# Nanobody variants against a Myxococcota PEGA domain-containing protein

Target, the PEGA domain-containing protein: MSFVTRTLAGLAIVLSTSAAVVACRPAAEPRTVSMRMVGSPANASVTIDDIFVGRLDIVAARGVALPVGTHRVSVEAPGYLPWDKIVEAKEGAGPVRLEVRLVATPD

Starting nanobody, numbered sequentially along the chain: QVQLVESGGALVQPGGSLRLSCAASGFTFSLTLDSWYRQAPGKEREWVAAIISVLSYTSYEDSVKGRFTISRDDARNTVYLQMNSLKPEDTAVYYCARRDLLGVDGQEYWGQGTQVTVSS

The predicted pose of the binder on its target:
């Protein structure tokens, strides 16, 4: 049986932990991720976070620079069931792509 | 013809307040990212604050948080920067910028700038 009863004072050599150099990061301007849409009907209204953005055909043609973060995308047209989706715009994940084909309301 | 025009820059003492205005004209799009930038002599232009249309989404550079407030009046098509507790290091030419978010490569527009000087 061997007991390690010697506690070395070697712990005293470990102190200055304040050597972490924290570089001040410049404030970053807001970033965006492209969003691409396709679908029908062409005259449907597209809303992002309760802001009307444009008709579906215009939004499809031009795309949207979507700020990084979570957004609600809504598409509506008279005579159709409403459509919406929560989308996540993440840097480096590539474009957000949405296919939206509204479904007509039953007679 | 699209145009942004800043106003409100002045000489103020440390601890004072100013409100900058950015009047926008000729724009036809509703989803925009509006920003204030500043440039001190001999330094790179730096971002200060941003607002997205009417979402009330705002963001600020760390050194101005709690002192500056960005806001927008859609009826006047004007963006404001309320600057309180001004410091000498806030001395700069302030620029407003607007980017159309409808369009993945949307055009960015800039004003001509307004001078803010904070000194005793």
């Amino acid at each position: 049986m061997s007991f390690v009863t010697r506690t070395l004072a070697g712990l005293a050599i470990v102190l200055s932990t304040s050597a972490a150099v924290v570089a001040c990061r410049p404030a970053a301007e807001p970033r965006t991720v492209s969003m691409r849409m396709v679908g029908s009907p062409a005259n449907a209204s597209v809303t992002i976070d309760d802001i009307f953005v444009g008709r579906l055909d215009i939004v499809a043609a031009r795309g949207v620079a979507l700020p990084v973060g979570t957004h609600r995308v809504s598409v509506e047209a008279p005579g159709y069931l409403p459509w919406d989706k929560i989308v996540e715009a993440k840097e480096g994940a590539g474009p957000v792509r949405l296919e939206v084909r509204l479904v007509a309301t039953p007679d | 013809q699209v145009q942004l025009v800043e106003s409100g820059g002045a000489l103020v003492q440390p601890g004072g307040s100013l409100r900058l205005s950015c009047a926008a004209s000729g724009f036809t799009f509703s989803l925009t990212l509006d920003s204030w930038y500043r440039q001190a002599p001999g330094k790179e232009r730096e971002w200060v604050a941003a607002i997205i249309s009417v979402l009330s989404y705002t963001s600020y550079e760390d050194s101005v948080k709690g002192r500056f407030t960005i806001s927008r009046d859609d009826a006047r098509n004007t963006v404001y920067l309320q600057m309180n507790s001004l410091k000498p290091e806030d001395t700069a030419v302030y620029y407003c910028a607007r980017r159309d978010l409808l369009g993945v490569d949307g055009q960015e527009y800039w004003g001509q700038g307004t001078q803010v000087t904070v000194s005793s």

All structures and binding changes described here are computational predictions, not experimental observations.

## L101F

Binder L101, in CDR3, forms a backbone hydrogen bond with target A65 and rests against P67. The L101F variant is predicted to bind far more weakly than the parent sequence, the best design so far. No reliable pose emerges, so contacts cannot explain the loss, though the ring may be too bulky.

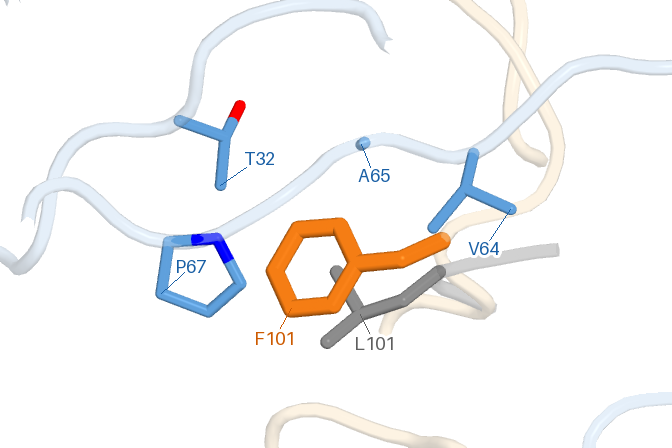
L101F overlaid on the parent pose near target A65 and P67, with the old side chain gray, the new one orange and target residues blue. In every panel, a dashed line is a polar contact in that particular model; the discussion ignores those that don't recur across predictions.

## Y57R

Binder Y57, in CDR2, has no stable target contact. In the Y57R variant, predicted binding is enhanced, and it becomes the parent sequence. The arginine only grazes target V68 through H71, but its long, flexible side chain may suit the backbone carbonyls there.

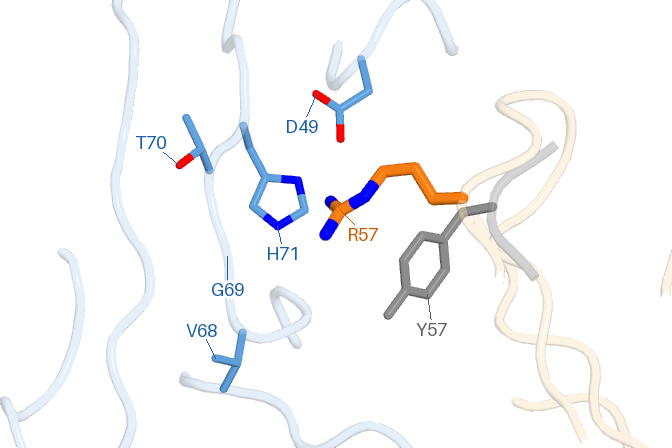
Y57R with target V68, G69, T70 and H71.

## G103E

Binder G103 pairs its backbone with target G63. When G103E is introduced, modelled binding holds steady, and glycine stays. The glutamate brushes target R62, G63 and A65, while R62 loses its salt bridge to binder D100 and hydrogen bond to binder L102, suggesting neither is essential.

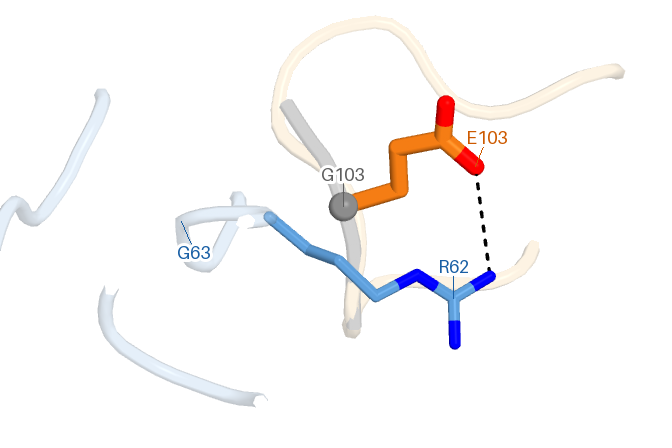
G103E with target R62 and G63.

## V104E

Binder V104 lies against target S34, R36 and G63 and bonds backbone to backbone with R62. Given V104E, the binder is expected to bind no differently, so valine remains. The glutamate adds a hydrogen bond to target S34 and a salt bridge to R36, which may merely repay the cost of desolvating its charge.

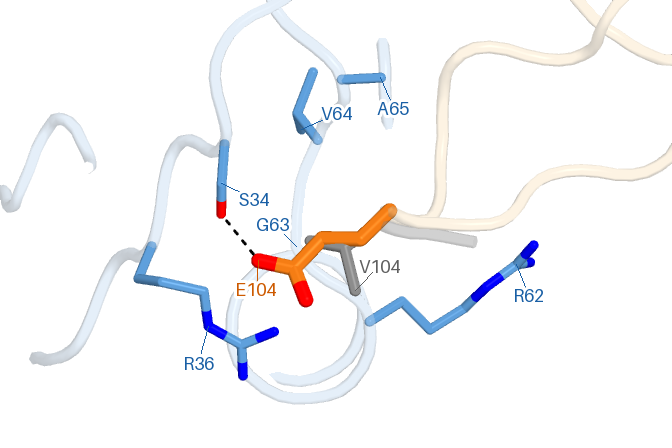
V104E with target S34, R36, R62 and G63.

## S30G

Binder S30, in CDR1, hydrogen-bonds to the backbone of target F52. With S30G included, predicted binding tracks the parent sequence closely, and the replacement is not kept. Glycine only skims target I51 and F52, so the serine's bond seems to contribute little.

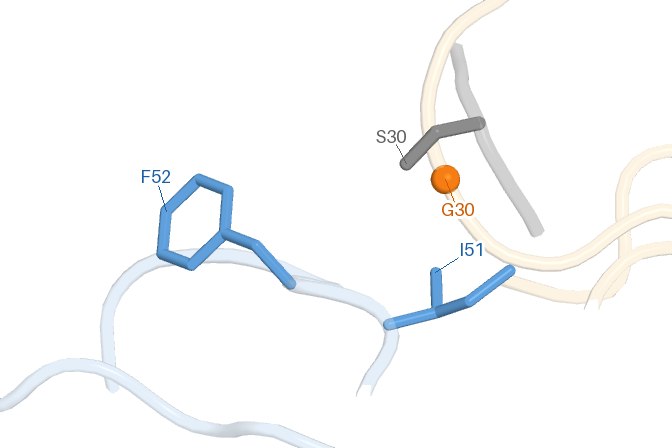
S30G with target I51 and F52.

## I52F+L55G+V104A

Binder I52 and L55, in CDR2, touch target P67 and D49 respectively, while binder V104 meets target S34, R36 and G63. The computed verdict is inconsequential, leaving the parent sequence unchanged. The phenylalanine spans target P30, T32 and P67, the glycine hardly reaches D49, and the alanine keeps only the backbone bond to R62. Gains and losses may cancel.

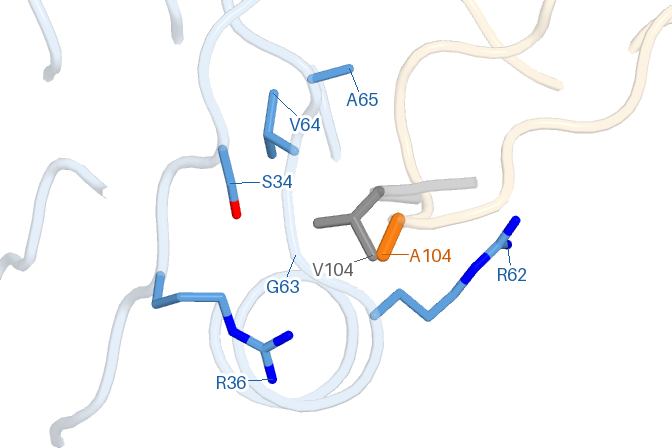
V104A with target S34, R36, R62 and G63.

## S30G+L31F+L55G

Binder S30 bonds to target F52, binder L31 covers target I51 and V53, and binder L55 touches target D49. This variant is predicted to bind on par with the parent sequence and is set aside. The phenylalanine meets target I48, V53 and V64, perhaps compensating for the contacts that both glycines give up.

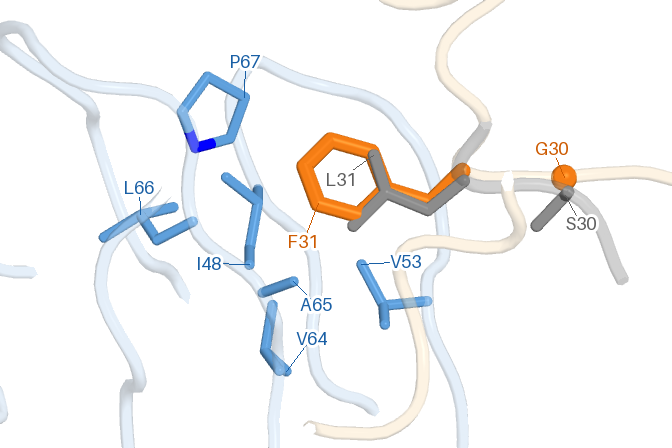
L31F and S30G near target I48, V53 and V64, with the parent overlaid on the new pose.

## S30V+L31I+L33W

In CDR1, S30 bonds to target F52, L31 contacts target I51 and V53, and L33 rests on target P30. Predicted binding is diminished in this variant, which is dropped. Valine loses the hydrogen bond, isoleucine keeps leucine's partners, and tryptophan spreads over target P30, T32 and P67. Binder A50 loses target P30, which suggests crowding, although no single replacement can be blamed.

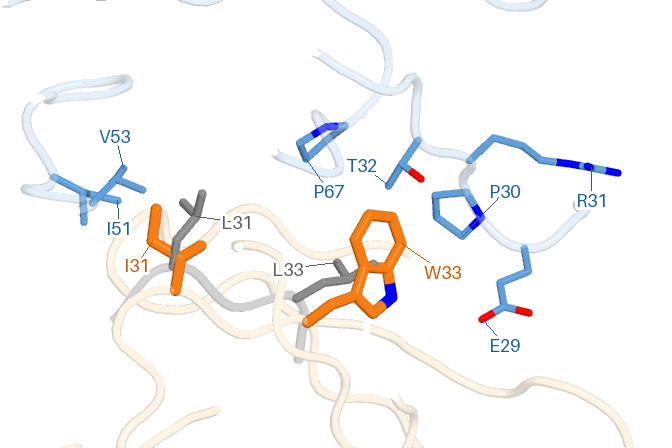
L33W and L31I with target P30, T32, I51, V53 and P67.

## I52F

Binder I52 contacts only target P67. When I52F is introduced alone, predicted binding improves, and the replacement is carried forward. The pose shifts, the ring covers target P30, T32 and P67, and binder L101 moves its packing from target P67 to A65. Aromatic rings stack well on prolines, a plausible source of the gain. In the earlier combination, L55G, V104A or both presumably offset it.

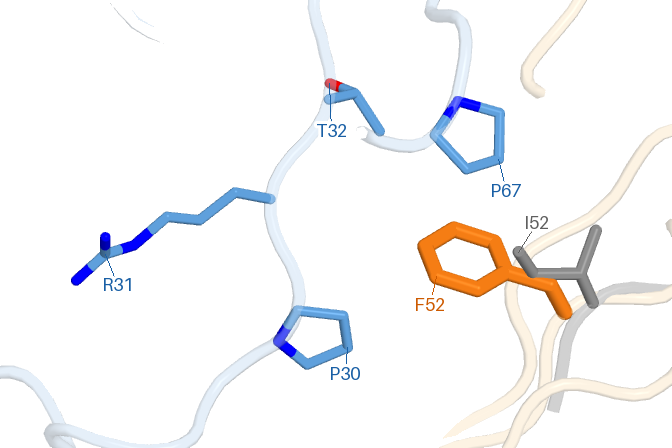
I52F with target P30, T32 and P67.

## L31M+V54Y+L102D

Binder L31 touches target V53, and binder V54 sits among target D49, I51 and P67. Binder L102 lies against target V53, V59 and R62. Given these replacements, the binder is expected to bind far worse, and none is kept.

In a shifted pose, methionine meets target V64, tyrosine contacts V53, V64 and the A65 backbone, and aspartate forms a salt bridge with R62. Placing a charge by a hydrophobic patch may be costly, as may the tyrosine's bulk, but the effects cannot be separated.

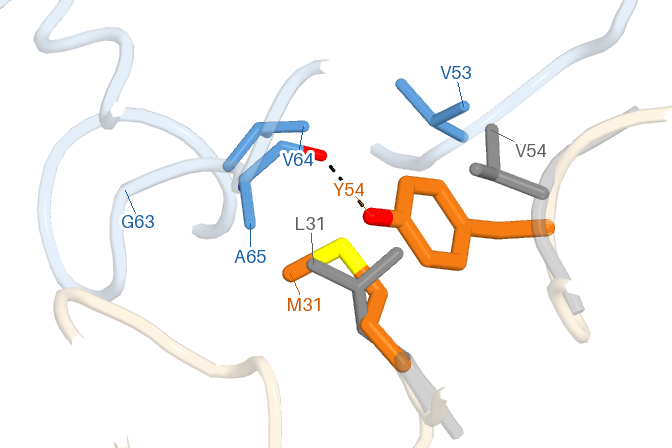
V54Y and L31M near target V53, V64 and A65, with the parent overlaid on the new pose.

## R57Y

Binder R57 now hydrogen-bonds to the backbone of target V68. With R57Y included, the binder is predicted to underperform the parent sequence, so arginine stays. Tyrosine again finds no lasting contact, supporting the idea that arginine helps by reaching this target loop.

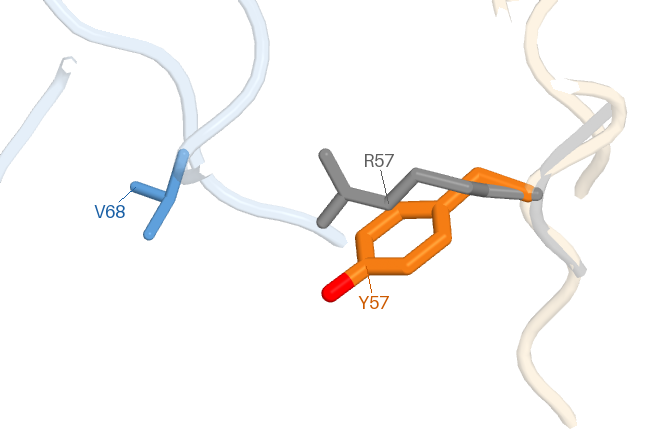
R57Y near target V68, with the parent overlaid on the new pose.

## R99W

Binder R99, in CDR3, makes only glancing contact with target A65. The computed verdict on R99W is strongly detrimental, and it is discarded. The tryptophan lies against target R6, outside the usual site. That contact does not explain the loss, though a rigid ring may fit poorly at the base of CDR3.

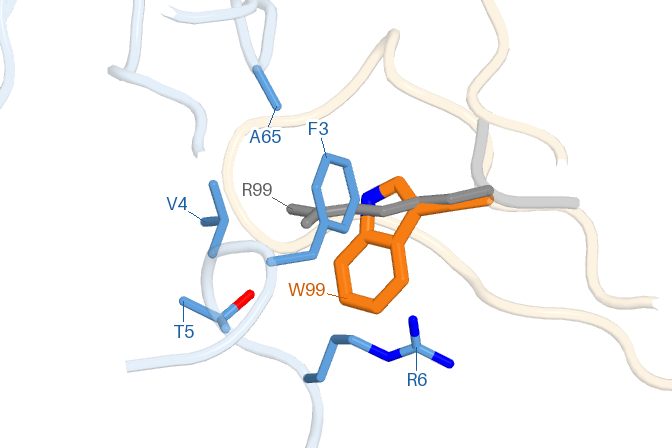
R99W with target F3, V4, T5, R6 and A65.

## V54L

Binder V54 contacts target D49, I51 and P67. The V54L variant is expected to bind about as well as the parent sequence, which stands. Leucine keeps those partners and adds target I48, so there appears to be room for a slightly larger aliphatic group but little reward.

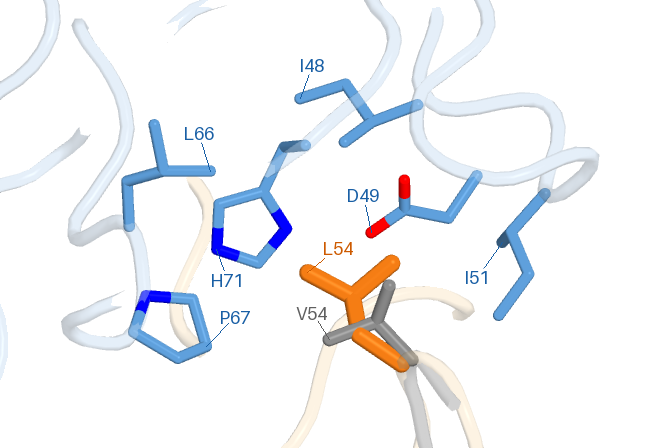
V54L with target I48, D49, I51 and P67.

## F29S+L102Q+E108R

Binder F29 and E108 have no persistent target contacts, while binder L102 touches target V53, V59 and R62. Predicted binding is enhanced in this variant, making it the parent sequence.

The serine remains out of contact, and the glutamine rests on target V53 and bonds to its backbone. Target E29 gains a salt bridge with binder R108, a hydrogen bond from binder S35 and packing from binder L33. Reversing a negative charge near that glutamate is an attractive explanation, though this variant does not isolate it.

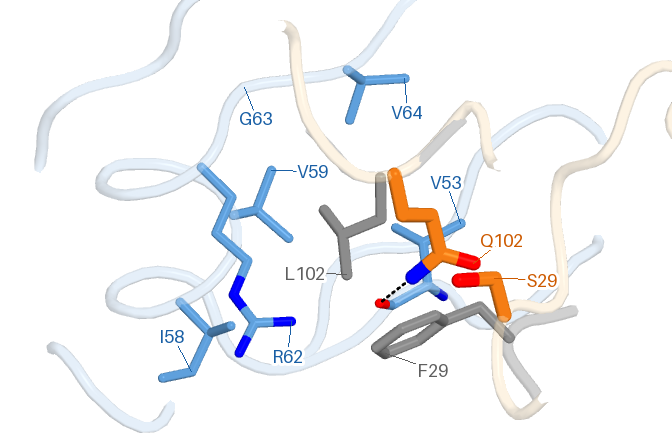
L102Q and F29S with target V53, V59 and R62.

## Q102W

Binder Q102 engages target V53 through packing and a hydrogen bond. When Q102W is introduced, modelled binding declines sharply, and glutamine is retained. Tryptophan touches target V53, I58, V59, R62 and V64, but binder S30, L31 and S35 each lose a contact. The large ring may gain its surface by disturbing the fit elsewhere.

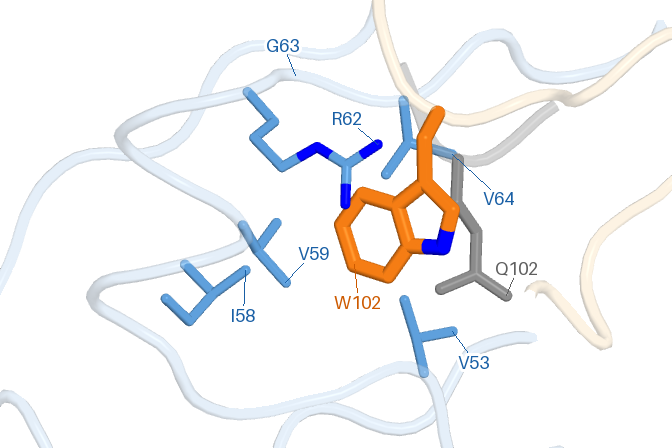
Q102W with target V53, I58, V59, R62 and V64.

## R99Q+V104Y+R108W

Binder R99 now hydrogen-bonds to target T32, binder V104 contacts target R36, R62 and G63, and binder R108 pairs with target E29. Given these replacements, the binder is predicted to bind far worse, so the parent sequence stays.

Neither glutamine nor tryptophan holds a target contact, and tyrosine touches only target R62. Target E29 also loses binder L33 and S35. Removing both arginines probably undoes this polar network, although the tyrosine may share the blame.

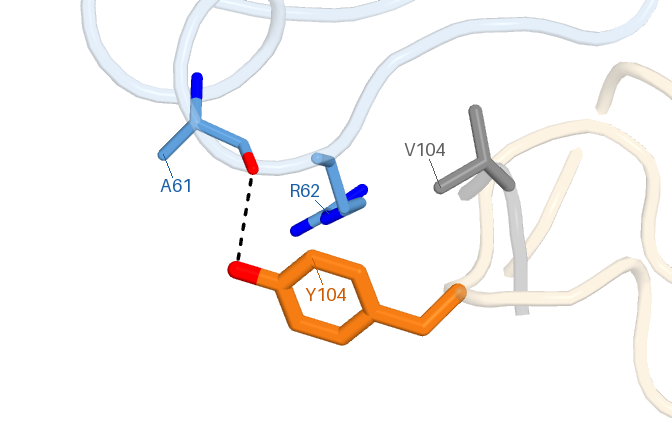
V104Y near target A61 and R62, with the parent overlaid on the new pose.

## V104D

Binder V104 leans on target R36 and G63 and pairs its backbone with R62. With V104D included, predicted binding stays close to that of the parent sequence, and it is not adopted. Aspartate keeps the backbone bond, hydrogen-bonds to target S34 and forms a salt bridge with R36, while binder S30 loses its bond. As with glutamate, charge pairing here seems to bring no net benefit.

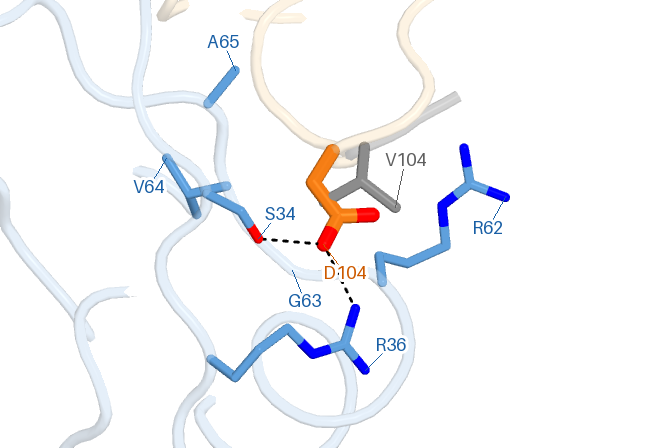
V104D with target S34, R36 and R62.

## V104F

The same binder valine, beside target R36 and G63, becomes aromatic. The computed verdict on V104F is inconsequential, and valine remains. The ring spreads over target R36, A61, R62 and G63 with the backbone bond intact, suggesting that the main chain matters more here than the side chain.

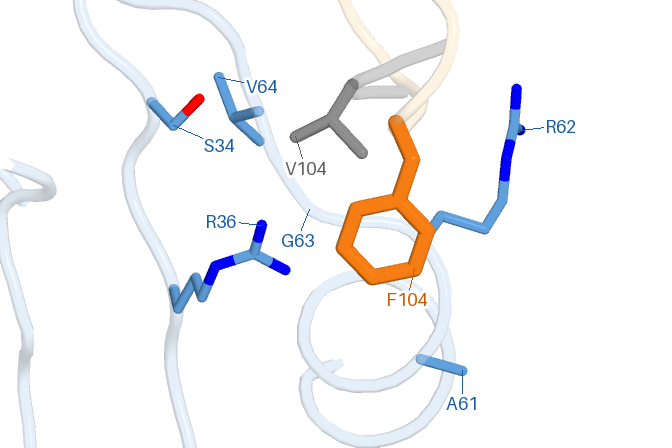
V104F with target R36, A61, R62 and G63.

## Q102L

Binder Q102 sits against target V53 and bonds to its backbone. The Q102L variant is predicted to bind on par with the parent sequence, which keeps glutamine. Leucine recovers its contacts with target V59 and R62, while binder S30 and L31 lose target F52 and I51 respectively. The earlier gain therefore probably comes from E108R or F29S, with the contacts pointing to E108R.

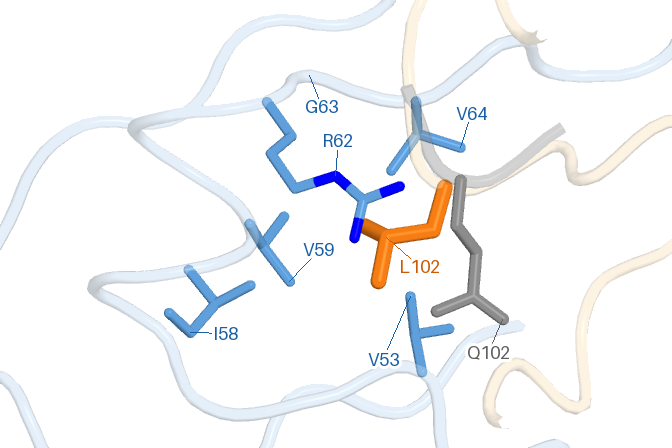
Q102L with target V53, V59 and R62.

## The resulting design

The best design carries F29S+I52F+Y57R+L102Q+E108R and is predicted to bind far better than the starting nanobody, with a confidently modelled interface.

Its sequence: QVQLVESGGALVQPGGSLRLSCAASGFTSSLTLDSWYRQAPGKEREWVAAIFSVLSRTSYEDSVKGRFTISRDDARNTVYLQMNSLKPEDTAVYYCARRDLQGVDGQRYWGQGTQVTVSS

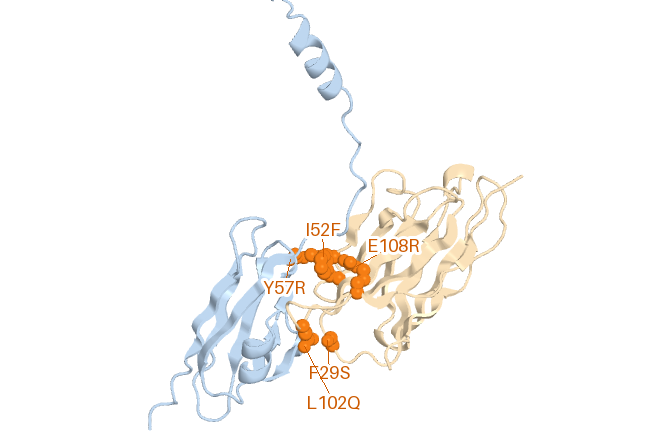
The whole complex, with the target pale blue, the binder pale orange and side chains that differ from the start as orange spheres.

## What this target wants from a binder

The predictions favor phenylalanine at binder position 52, against target P30 and P67, and arginine at 57, bonding to the backbone of target V68 and T70. Single replacements support both. They also favor keeping binder R99 near target T32 and surrounding target E29 with binder S35, Y37 and R108, though the evidence for R108 comes only from combined replacements. Binder W47, never varied, covers target A27 through P30.

Binder positions 101, 103 and 104 pair their backbones with target A65, G63 and R62. Leucine suits 101, leucine or glutamine suits 102, and 104 accepts valine, phenylalanine or an acidic residue. Medium-sized hydrophobic side chains at binder 31 and 54 suffice around target I51 and V53.

The predictions argue against phenylalanine at binder 101 and tryptophan at 99 or 102, and less directly against aspartate at 102 or large rings at 33, 54 and 108. Extra contacts alone do not ensure better predicted binding, especially when existing ones are lost to make room.